The surface we are covering is a largely hydrophobic patch on a dehydrogenase from Lactobacillales, made of short helical stretches and the loops around them. Our binder is a 63-residue minibinder with three helices.

Here is the target: MMKKKVVLITGGTSGVGLAIAKSFAEIPTEIVLVGRNRARAIAAVQEIQSLSPSSDVSYLLGDLADPTENKRLATTFMTTHSRLDILFNSAGNIPKTASNNIALNLQSHYWLTHNLASTLEKSDDPRVFIITGMPLAIQLGPVYEHQFNLVDRGLWLLTHKTLLVTILAHELKSWHIKVNALFPGGVQSDLLPWTKNLGNTEVAIASKLATQSRYQTITGQFFDDKGNLVRLNNRKYGLKRAKSVLKRYLPLKTDLN

And here is the starting binder: MLSESERNEILYIALFFKIREYRRLKRKGLLSKEEQKKYRKRIRKAYSYVAGPDAEDDFQSVD

This is the structural model for those sequences.
């Protein structure tokens, strides 16, 4: 008998994360939404549960930008779930400061993925997604370390989350955990001001990437909103560059012989 | 055909490169005070569209 997939979605109570949850409406799953606001989390659970009556929907509360809360949230998840099949790292805020941008929009995804790695390993087919941005911005944008204003911080974030995918795919390869980037398309969200008026409320490709067998072995790659692979420059986003850049922000794992 | 989302993301990256070019020209002494004023005015208009009106305090860091 096939077990329900267990899906954890950070930032899942609004915006892109909620839109990802909606893509599972036709797939009986166990869905755990992570957010910070209790009332919003309750409303999100009710909405997703009504769309997918044969699924089990719940929430967890926590500030993933705090490393202690990040670990506590992972520990709490593990007390009620022995397996995690699918992780969507879609939590984020408008990057109003460099420190908040680094902590919430980059470090939190690294910490949580590693905090849950042993639980992901228990899945037959563990898949992790880092939510990124438009392929053109990531392909053309330079990698730099300054964060002087919102525009600088925003592009910094897109390039550094892409480097994070390279790092996590490498560090978790021996665990057979696949890690990929996903561009969610034009989804209404509070993260970027110009998206507030977009009409799209679902990331339809997300559940397909998470569950279809044709994607099972792909890792360290970037998917667009149609499920196509986006070609990335290896000098810019390969492992050597990812280690060189990200070592200043993340406790990278030491390579072992 | 570009969607609204695609157009907005292209505007975002164009604005980023415009700010970088402004900084480069200013740093090299290639802009008069009048040219700096014109350049900042154009960037401010695009910045407010991309970053929203509440980001005005952040704009002064464009320099």
């Amino acid at each position: 008998m096939m077990k329900k997939k267990v899906v954890l979605i950070t930032g899942g109570t609004s915006g892109v994360g909620l839109a990802i949850a909606k893509s599972f409406a036709e797939i009986p799953t166990e869905i755990v939404l992570v957010g910070r606001n209790r009332a919003r989390a309750i409303a999100a659970v009710q909405e997703i549960q009504s769309l997918s009556p044969s699924s089990d929907v719940s929430y967890l509360l926590g500030d993933l930008a705090d490393p202690t809360e990040n670990k506590r949230l992972a520990t709490t998840f593990m007390t009620t779930h022995s397996r995690l099949d699918i992780l969507f790292n879609s939590a984020g805020n408008i990057p109003k400061t460099a420190s908040n941008n680094i902590a919430l929009n980059l470090q939190s995804h690294y910490w949580l993925t590693h905090n849950l790695a042993s639980t992901l390993e228990k899945s037959d087919d563990p898949r992790v997604f880092i939510i990124t941005g438009m392929p053109l911005a990531i392909q053309l944008g330079p990698v730099y370390e300054h964060q002087f204003n919102l525009v600088d911080r925003g592009l910094w974030l897109l390039t550094h989350k892409t480097l994070l995918v390279t790092i996590l795919a490498h560090e978790l390869k021996s665990w057979h955990i696949k890690v990929n980037a996903l561009f969610p398309g034009g989804v209404q969200s509070d993260l970027l001001p110009w998206t507030k008026n977009l009409g799209n409320t679902e990331v339809a490709i997300a559940s397909k990437l998470a569950t279809q067998s044709r994607y099972q072995t792909i890792t360290g790659q970037f998917f667009d909103d149609k499920g196509n692979l986006v070609r990335l420059n290896n000098r810019k986003y390969g492992l050597k560059r990812a280690k060189s850049v990200l070592k200043r922000y993340l406790p990278l794992k030491t390579d072992l012989n | 055909m570009l969607s609204e989302s695609e157009r907005n993301e292209i505007l975002y990256i164009a604005l980023f490169f415009k700010i970088r070019e402004y900084r480069r020209l200013k740093r090299k002494g290639l802009l008069s005070k009048e040219e700096q004023k014109k350049y900042r005015k154009r960037i401010r208009k695009a910045y407010s569209y991309v970053a929203g009106p509440d980001a005005e305090d952040d704009f002064q860091s464009v320099d």

The binder's first helix lies across target residues Met134, Pro142, Val151, Leu155 and Trp194. Its second and third helices gather around the target's Leu150. There are also salt bridges, from binder Arg23 to target Asp152 and from binder Asp58 to target Arg153.

All the structures and binding outcomes here are predicted, not measured. We compare each design with the best so far, which I call the template.

## Design 1: E4Y+R23E+D58E

Against the target, the E4Y+R23E+D58E variant is predicted to perform far worse than the template. The model cannot place it reliably, so we reason from the old contacts. R23E puts a negative charge where the binder pairs with target Asp152, a plausible source of repulsion. D58E lengthens the partner of target Arg153, while Glu4 only grazes target Leu198. We cannot separate the three effects.

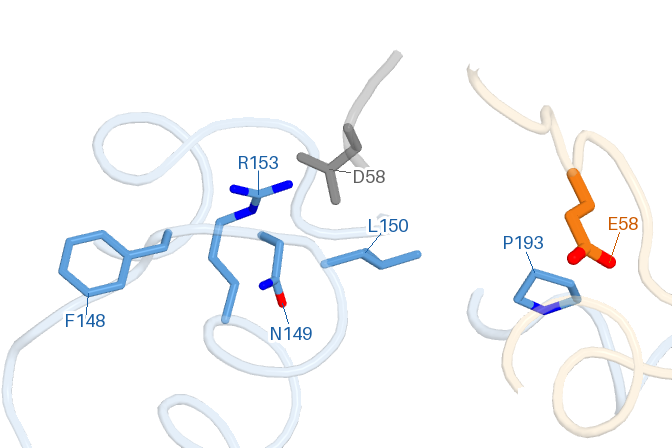
D58E, laid onto the earlier pose near target Leu150 and Arg153, with the old side chain gray, the new one orange and target residues blue. The close-ups each come from a single predicted structure, whose polar contacts are dashed; the text counts only contacts that most of the models share.

## Design 2: S5F

Predicted binding after S5F is on par with the template's. In helix 1, the small serine hardly reaches target Gly186, whereas phenylalanine settles against Met134, Phe183, Gly186 and Trp194. But binder Tyr12 and Val50 both lose hold of Trp194, so the ring may be trading one set of contacts for another. We keep the template.

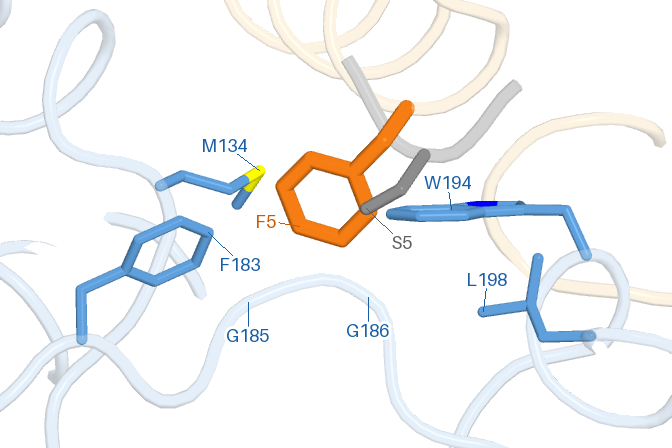
S5F beside target Met134, Phe183, Gly186 and Trp194.

## Design 3: S5F+F16H+A51Y

When it comes to S5F+F16H+A51Y, predicted binding gets much worse, and no dependable complex emerges. In the template, binder Phe16 sits among target Pro142, Tyr144, Val151 and Leu155, where a more polar histidine may fit poorly. A51Y also adds bulk near target Leu150 and Pro193. Since S5F alone is neutral, suspicion falls on the other two, or on the combination.

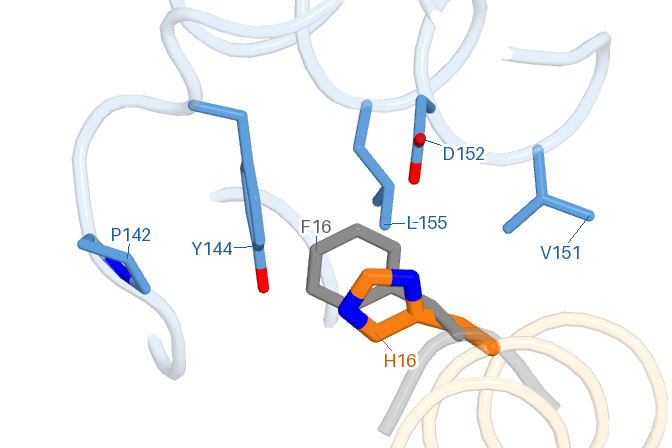
F16H with target Pro142, Tyr144, Val151 and Leu155.

## Design 4: Y12F+V50L+S61K

With Y12F+V50L+S61K included, the binder is expected to outbind the template. Without its hydroxyl, binder residue 12 gives up hydrogen bonds to the backbone of target Val151 and Leu155. The ring keeps its packing with Val151, Gly154 and Leu155, and exchanges Trp194 for Met134 and Ala137. A purely nonpolar ring may suit that greasy site better.

The other changes look less helpful. Binder Leu50 only brushes target Trp194, and Lys61 drops a hydrogen bond to the Phe148 backbone while approaching the like charge of target Arg153. Still, none is tested alone, and all three enter the new template.

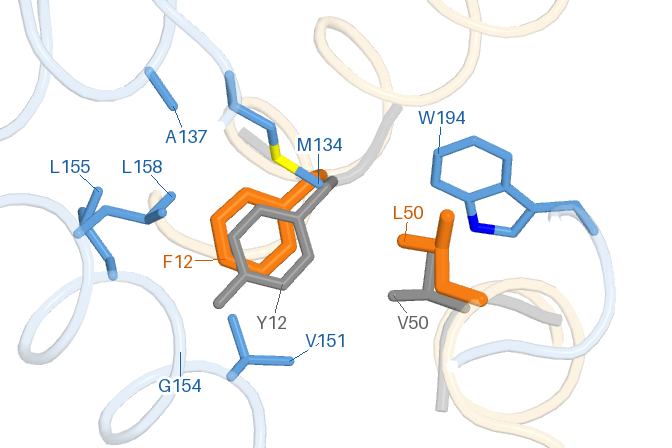
Y12F and V50L with target Met134, Ala137, Val151, Leu155 and Trp194.

## Design 5: E4R+E9R+R20M

The predicted outcome for E4R+E9R+R20M, relative to the template, is a large loss, with no trustworthy pose. Binder residues 4 and 20 are marginal contacts, but Glu9 rests against target Met134 and hydrogen-bonds to the Leu136 backbone. A carboxylate can accept a bond from a backbone NH and an arginine side chain cannot, which makes E9R my leading suspect.

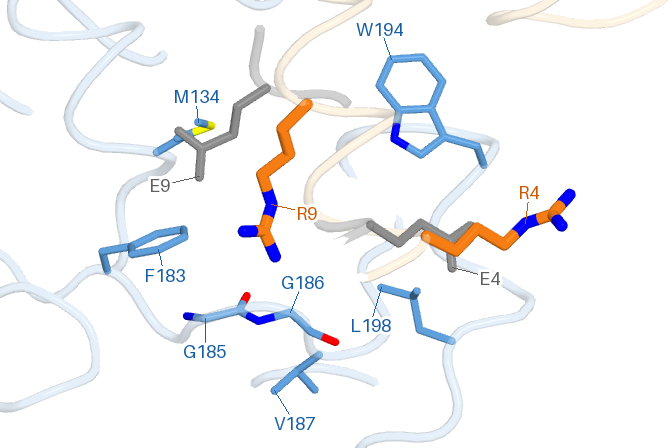
E9R and E4R near target Met134, Phe183, Trp194 and Leu198.

## Design 6: R23A+Y47E+Y49R

The R23A+Y47E+Y49R variant is predicted to perform far worse than the template, and its placement is uncertain. Alanine cannot make the salt bridge to target Asp152. In helix 2, Y47E replaces a ring that lies against target Leu150 and Val151 and hydrogen-bonds to the Leu150 backbone. Binder Tyr49 only skims target Trp194, so the first two changes are the easier ones to explain as costly.

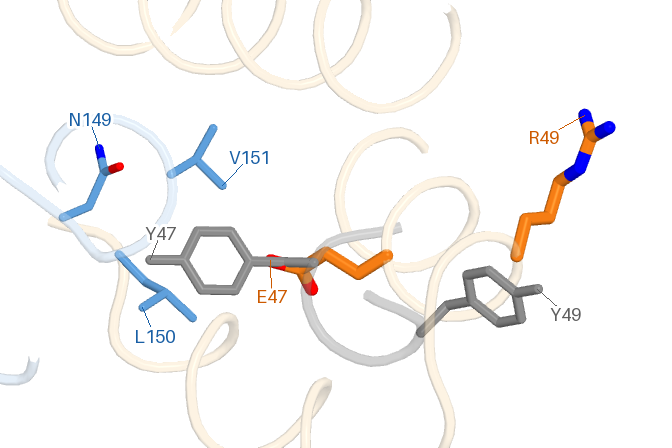
Y47E and Y49R with target Asn149, Leu150 and Val151.

## Design 7: F16Y+A51R+V62L

Modelled binding after F16Y+A51R+V62L is far worse than the template's, again without a reliable complex. F16Y adds a hydroxyl to the ring lying between target Pro142 and Leu155, and A51R brings a charge near target Leu150. Either could put a polar group in nonpolar surroundings. Binder Val62 has only a faint contact with target Asn149 to lose.

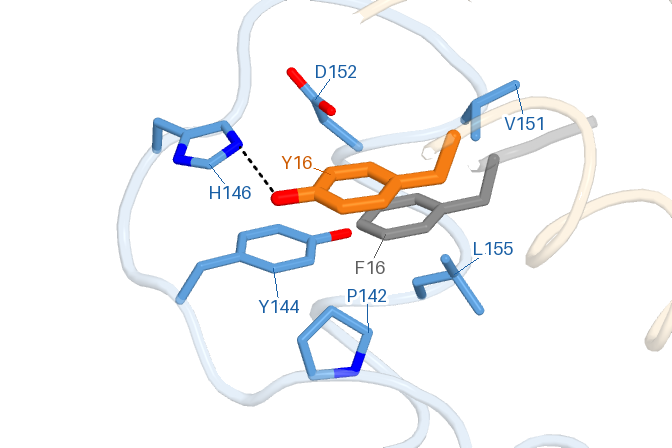
F16Y among target Pro142, Tyr144, Val151 and Leu155.

## Design 8: A51Y

Now, when it comes to A51Y, predicted binding gets better. In helix 2, alanine scarcely reaches target Leu150 and Pro193, while tyrosine spans Ile94, Leu150, Val151 and Leu192. This change stands alone, so it earns the credit, probably by filling a hydrophobic hollow. It also points toward F16H as the trouble in design 3, although the template differs. We carry Tyr51 forward.

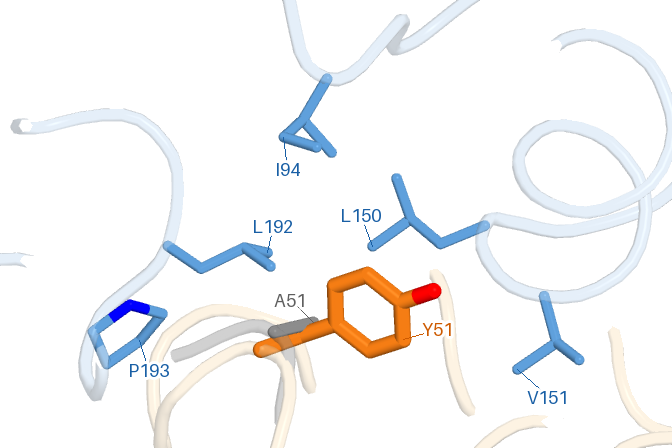
A51Y with target Ile94, Leu150, Val151 and Leu192.

## Design 9: S5F+A14G+K18Y

With S5F+A14G+K18Y included, the binder should outbind the template, according to the prediction. Binder Phe5 again meets target Met134, Phe183, Gly186 and Trp194. This time no other contact is lost, and binder Glu4 gains one with target Leu198. Positions 14 and 18 make no lasting contact before or after.

Why the difference from design 2? Perhaps Phe12, having already left Trp194, accommodates the new ring better, or perhaps the other two changes act indirectly. All three go into the template.

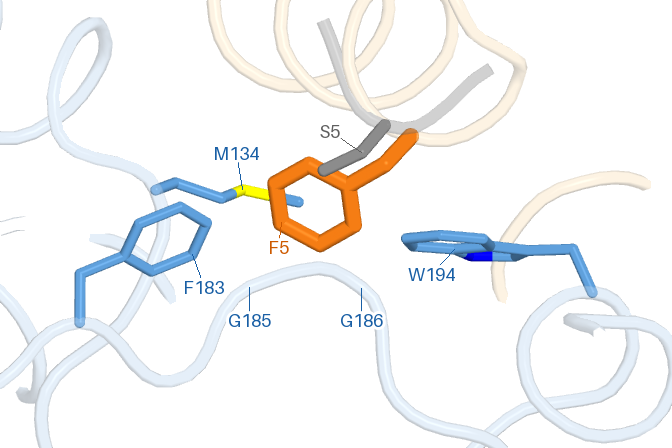
S5F near target Met134, Phe183, Gly186 and Trp194.

## Design 10: I13L+F16H+Y51S

Measured against the template, the computed outcome for I13L+F16H+Y51S is a large loss, and the model finds no convincing pose. Serine is too small to fill the hollow that binder Tyr51 occupies. Histidine again makes position 16 more polar, and I13L reshapes a side chain touching target Ala137 and Leu155. Disturbing several hydrophobic contacts together is probably too much.

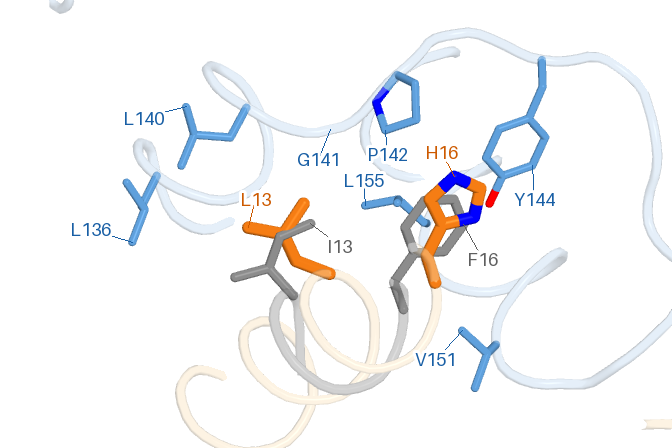
F16H and I13L with target Leu136, Pro142, Tyr144, Val151 and Leu155.

## Design 11: S48L

Against the target, the S48L variant is predicted to perform on par with the template. Neither serine nor leucine at this helix 2 position stays in touch with the target, so the added hydrophobic bulk has no partner there. Binder Glu4 slips off target Leu198 at no evident cost. The template stays.

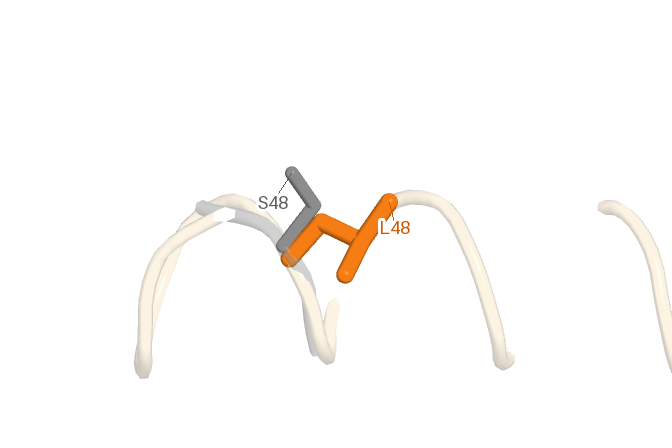
S48L, with no target residue close enough to draw.

## Design 12: S3T+E21R+K38R

Predicted binding after S3T+E21R+K38R is about level with the template's. These binder positions, in the opening loop, helix 1 and helix 2, make no steady target contact in either form, which probably explains why even a charge reversal passes unnoticed. The Glu4 contact disappears again, suggesting it matters little. We adopt none of them.

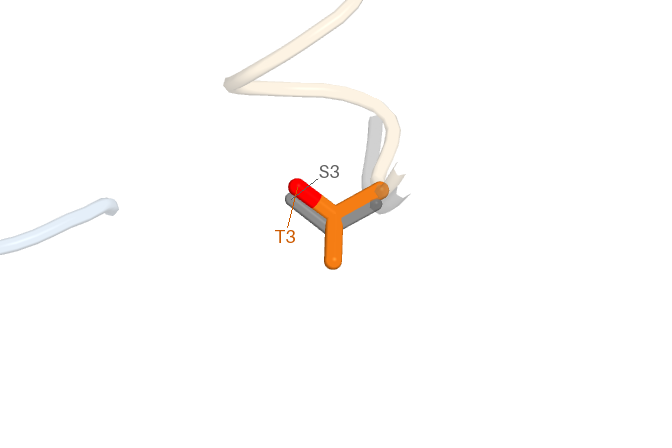
S3T, with no target residue near enough to be shown.

## Design 13: E4D+I19V+D58E

For E4D+I19V+D58E, predicted binding gets worse. The shorter Asp4 and Val19 let go of target Leu198 and Val151, respectively. In helix 3, Glu58 keeps the salt bridge to target Arg153 and still touches Leu150, but loses Asn149 and the hydrogen bond to the Leu150 backbone. Binder Tyr47 loses its bond to that backbone too, and Arg23 its bridge to target Asp152. These changes conserve chemistry, so side-chain length seems to matter here.

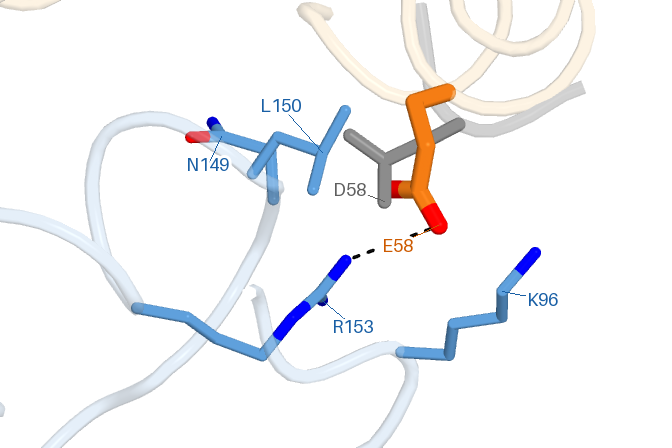
D58E with target Asn149, Leu150 and Arg153.

## Design 14: A55P

As long as A55P is included, the binder is expected to underperform the template. The alanine only grazes target Leu150, and proline makes no steady contact. The telling loss is at binder Asp58, which no longer lies against Leu150 or bonds to its backbone; Glu4 also leaves target Leu198. Proline is rigid and lacks a backbone NH, so it may distort helix 3 and shift Asp58.

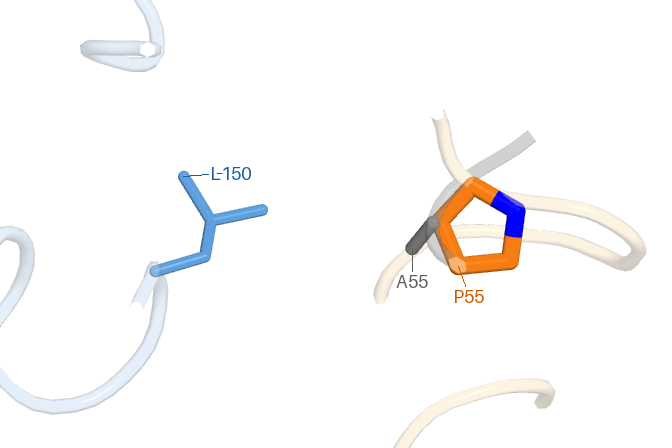
A55P beside target Leu150.

## Design 15: F5M+F16V+F17M

The predicted outcome for F5M+F16V+F17M, compared with the template, is a loss. Binder Met5 keeps the same partners as phenylalanine. Val16, however, retains only target Val151 and Leu155, losing Pro142 and Tyr144, and Met17 hardly reaches Pro142. Binder Ile13 shifts from Leu155 toward Leu136 and Leu140, and Arg20 meets Pro142, apparently without compensating. I infer that the rings at 16 and 17 supply useful reach.

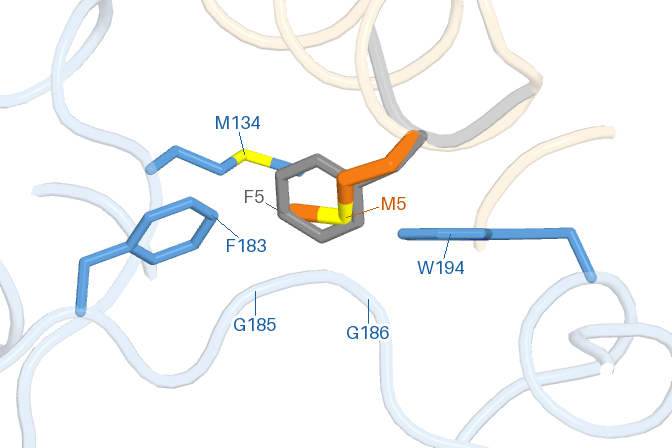
F5M with target Met134, Phe183, Gly186 and Trp194.

## Design 16: F5D+K61R+V62I

The F5D+K61R+V62I variant is predicted to perform far worse than the template. Binder Asp5 hydrogen-bonds to the backbone of target Gly186, but abandons the ring's hydrophobic contacts. Arg61 brings positive charge close to target Arg153. Binder Ile62, Phe16 and Tyr49 gain some packing, while the Arg23 salt bridge goes, Leu50 leaves target Trp194, and Tyr51 leaves Val151. A charge in the nonpolar site at position 5 is a likely contributor, though it is not isolated.

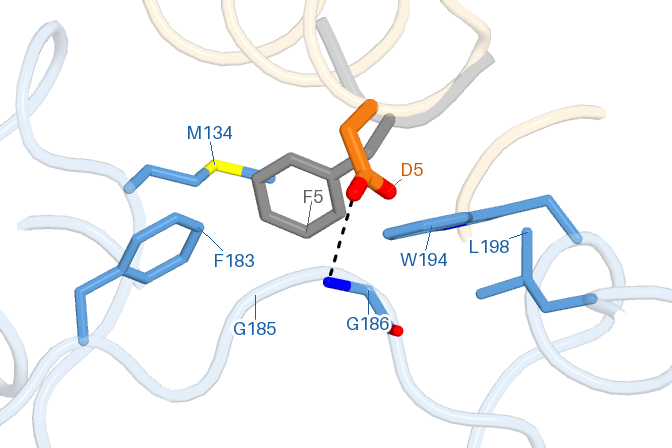
F5D among target Met134, Phe183, Gly186 and Trp194.

## Design 17: N8K+R23A+Y47E

Computed binding after N8K+R23A+Y47E is worse than the template's. Binder Lys8 keeps asparagine's contact with target Trp194. Ala23 loses the bridge to target Asp152, and Glu47 gives up Leu150, merely brushing Val151. Binder Asp58 loses its backbone hydrogen bond and Tyr51 loses Val151. Leu50 swaps its packing with Trp194 for a backbone hydrogen bond, and Val62 picks up target Phe148. As in design 6, removing Arg23 and Tyr47 together looks costly, but we cannot divide the blame.

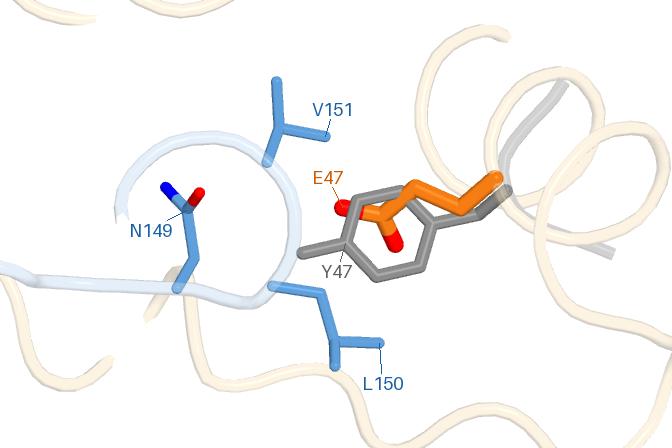
Y47E near target Asn149, Leu150 and Val151.

## What this target wants

The best binder overall is design 9, which carries S5F+Y12F+A14G+K18Y+V50L+A51Y+S61K. It is predicted to bind far better than the start, with a confidently modelled interface.

Its sequence is: MLSEFERNEILFIGLFFYIREYRRLKRKGLLSKEEQKKYRKRIRKAYSYLYGPDAEDDFQKVD

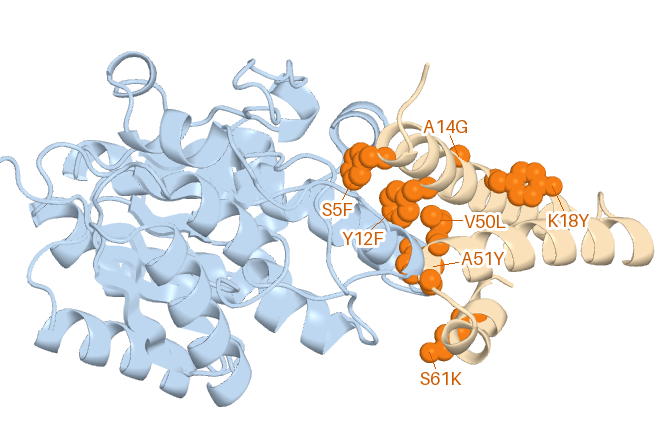
The final complex, with the target pale blue, the binder pale orange, and side chains that differ from the start as orange spheres.

The predictions favor a hydrophobic face on helix 1. That means a large nonpolar residue at binder position 5, by target Phe183 and Trp194, and phenylalanines at 12, 16 and 17, covering the surface from Met134 to Pro142 and Leu155. Ile13, Leu15 and Ile19 fill in around them. On helix 2, they favor tyrosines at 47 and 51 against target Leu150 and Val151, with Tyr51 the only gain shown in isolation.

They also favor keeping the binder's polar anchors: Glu9 for the backbone of target Leu136 and Ala137, Arg23 for Asp152, and the short Asp58 for Arg153 and the Leu150 backbone. Positions away from the interface, such as 3, 21, 38 and 48, appear tolerant.

What the predictions disfavor, mostly on the evidence of combined changes, is new charge at hydrophobic positions 5, 47 and 51, a smaller or more polar residue at 16, and charge reversal at 9 or 23. Proline at 55 lowers predicted binding all by itself.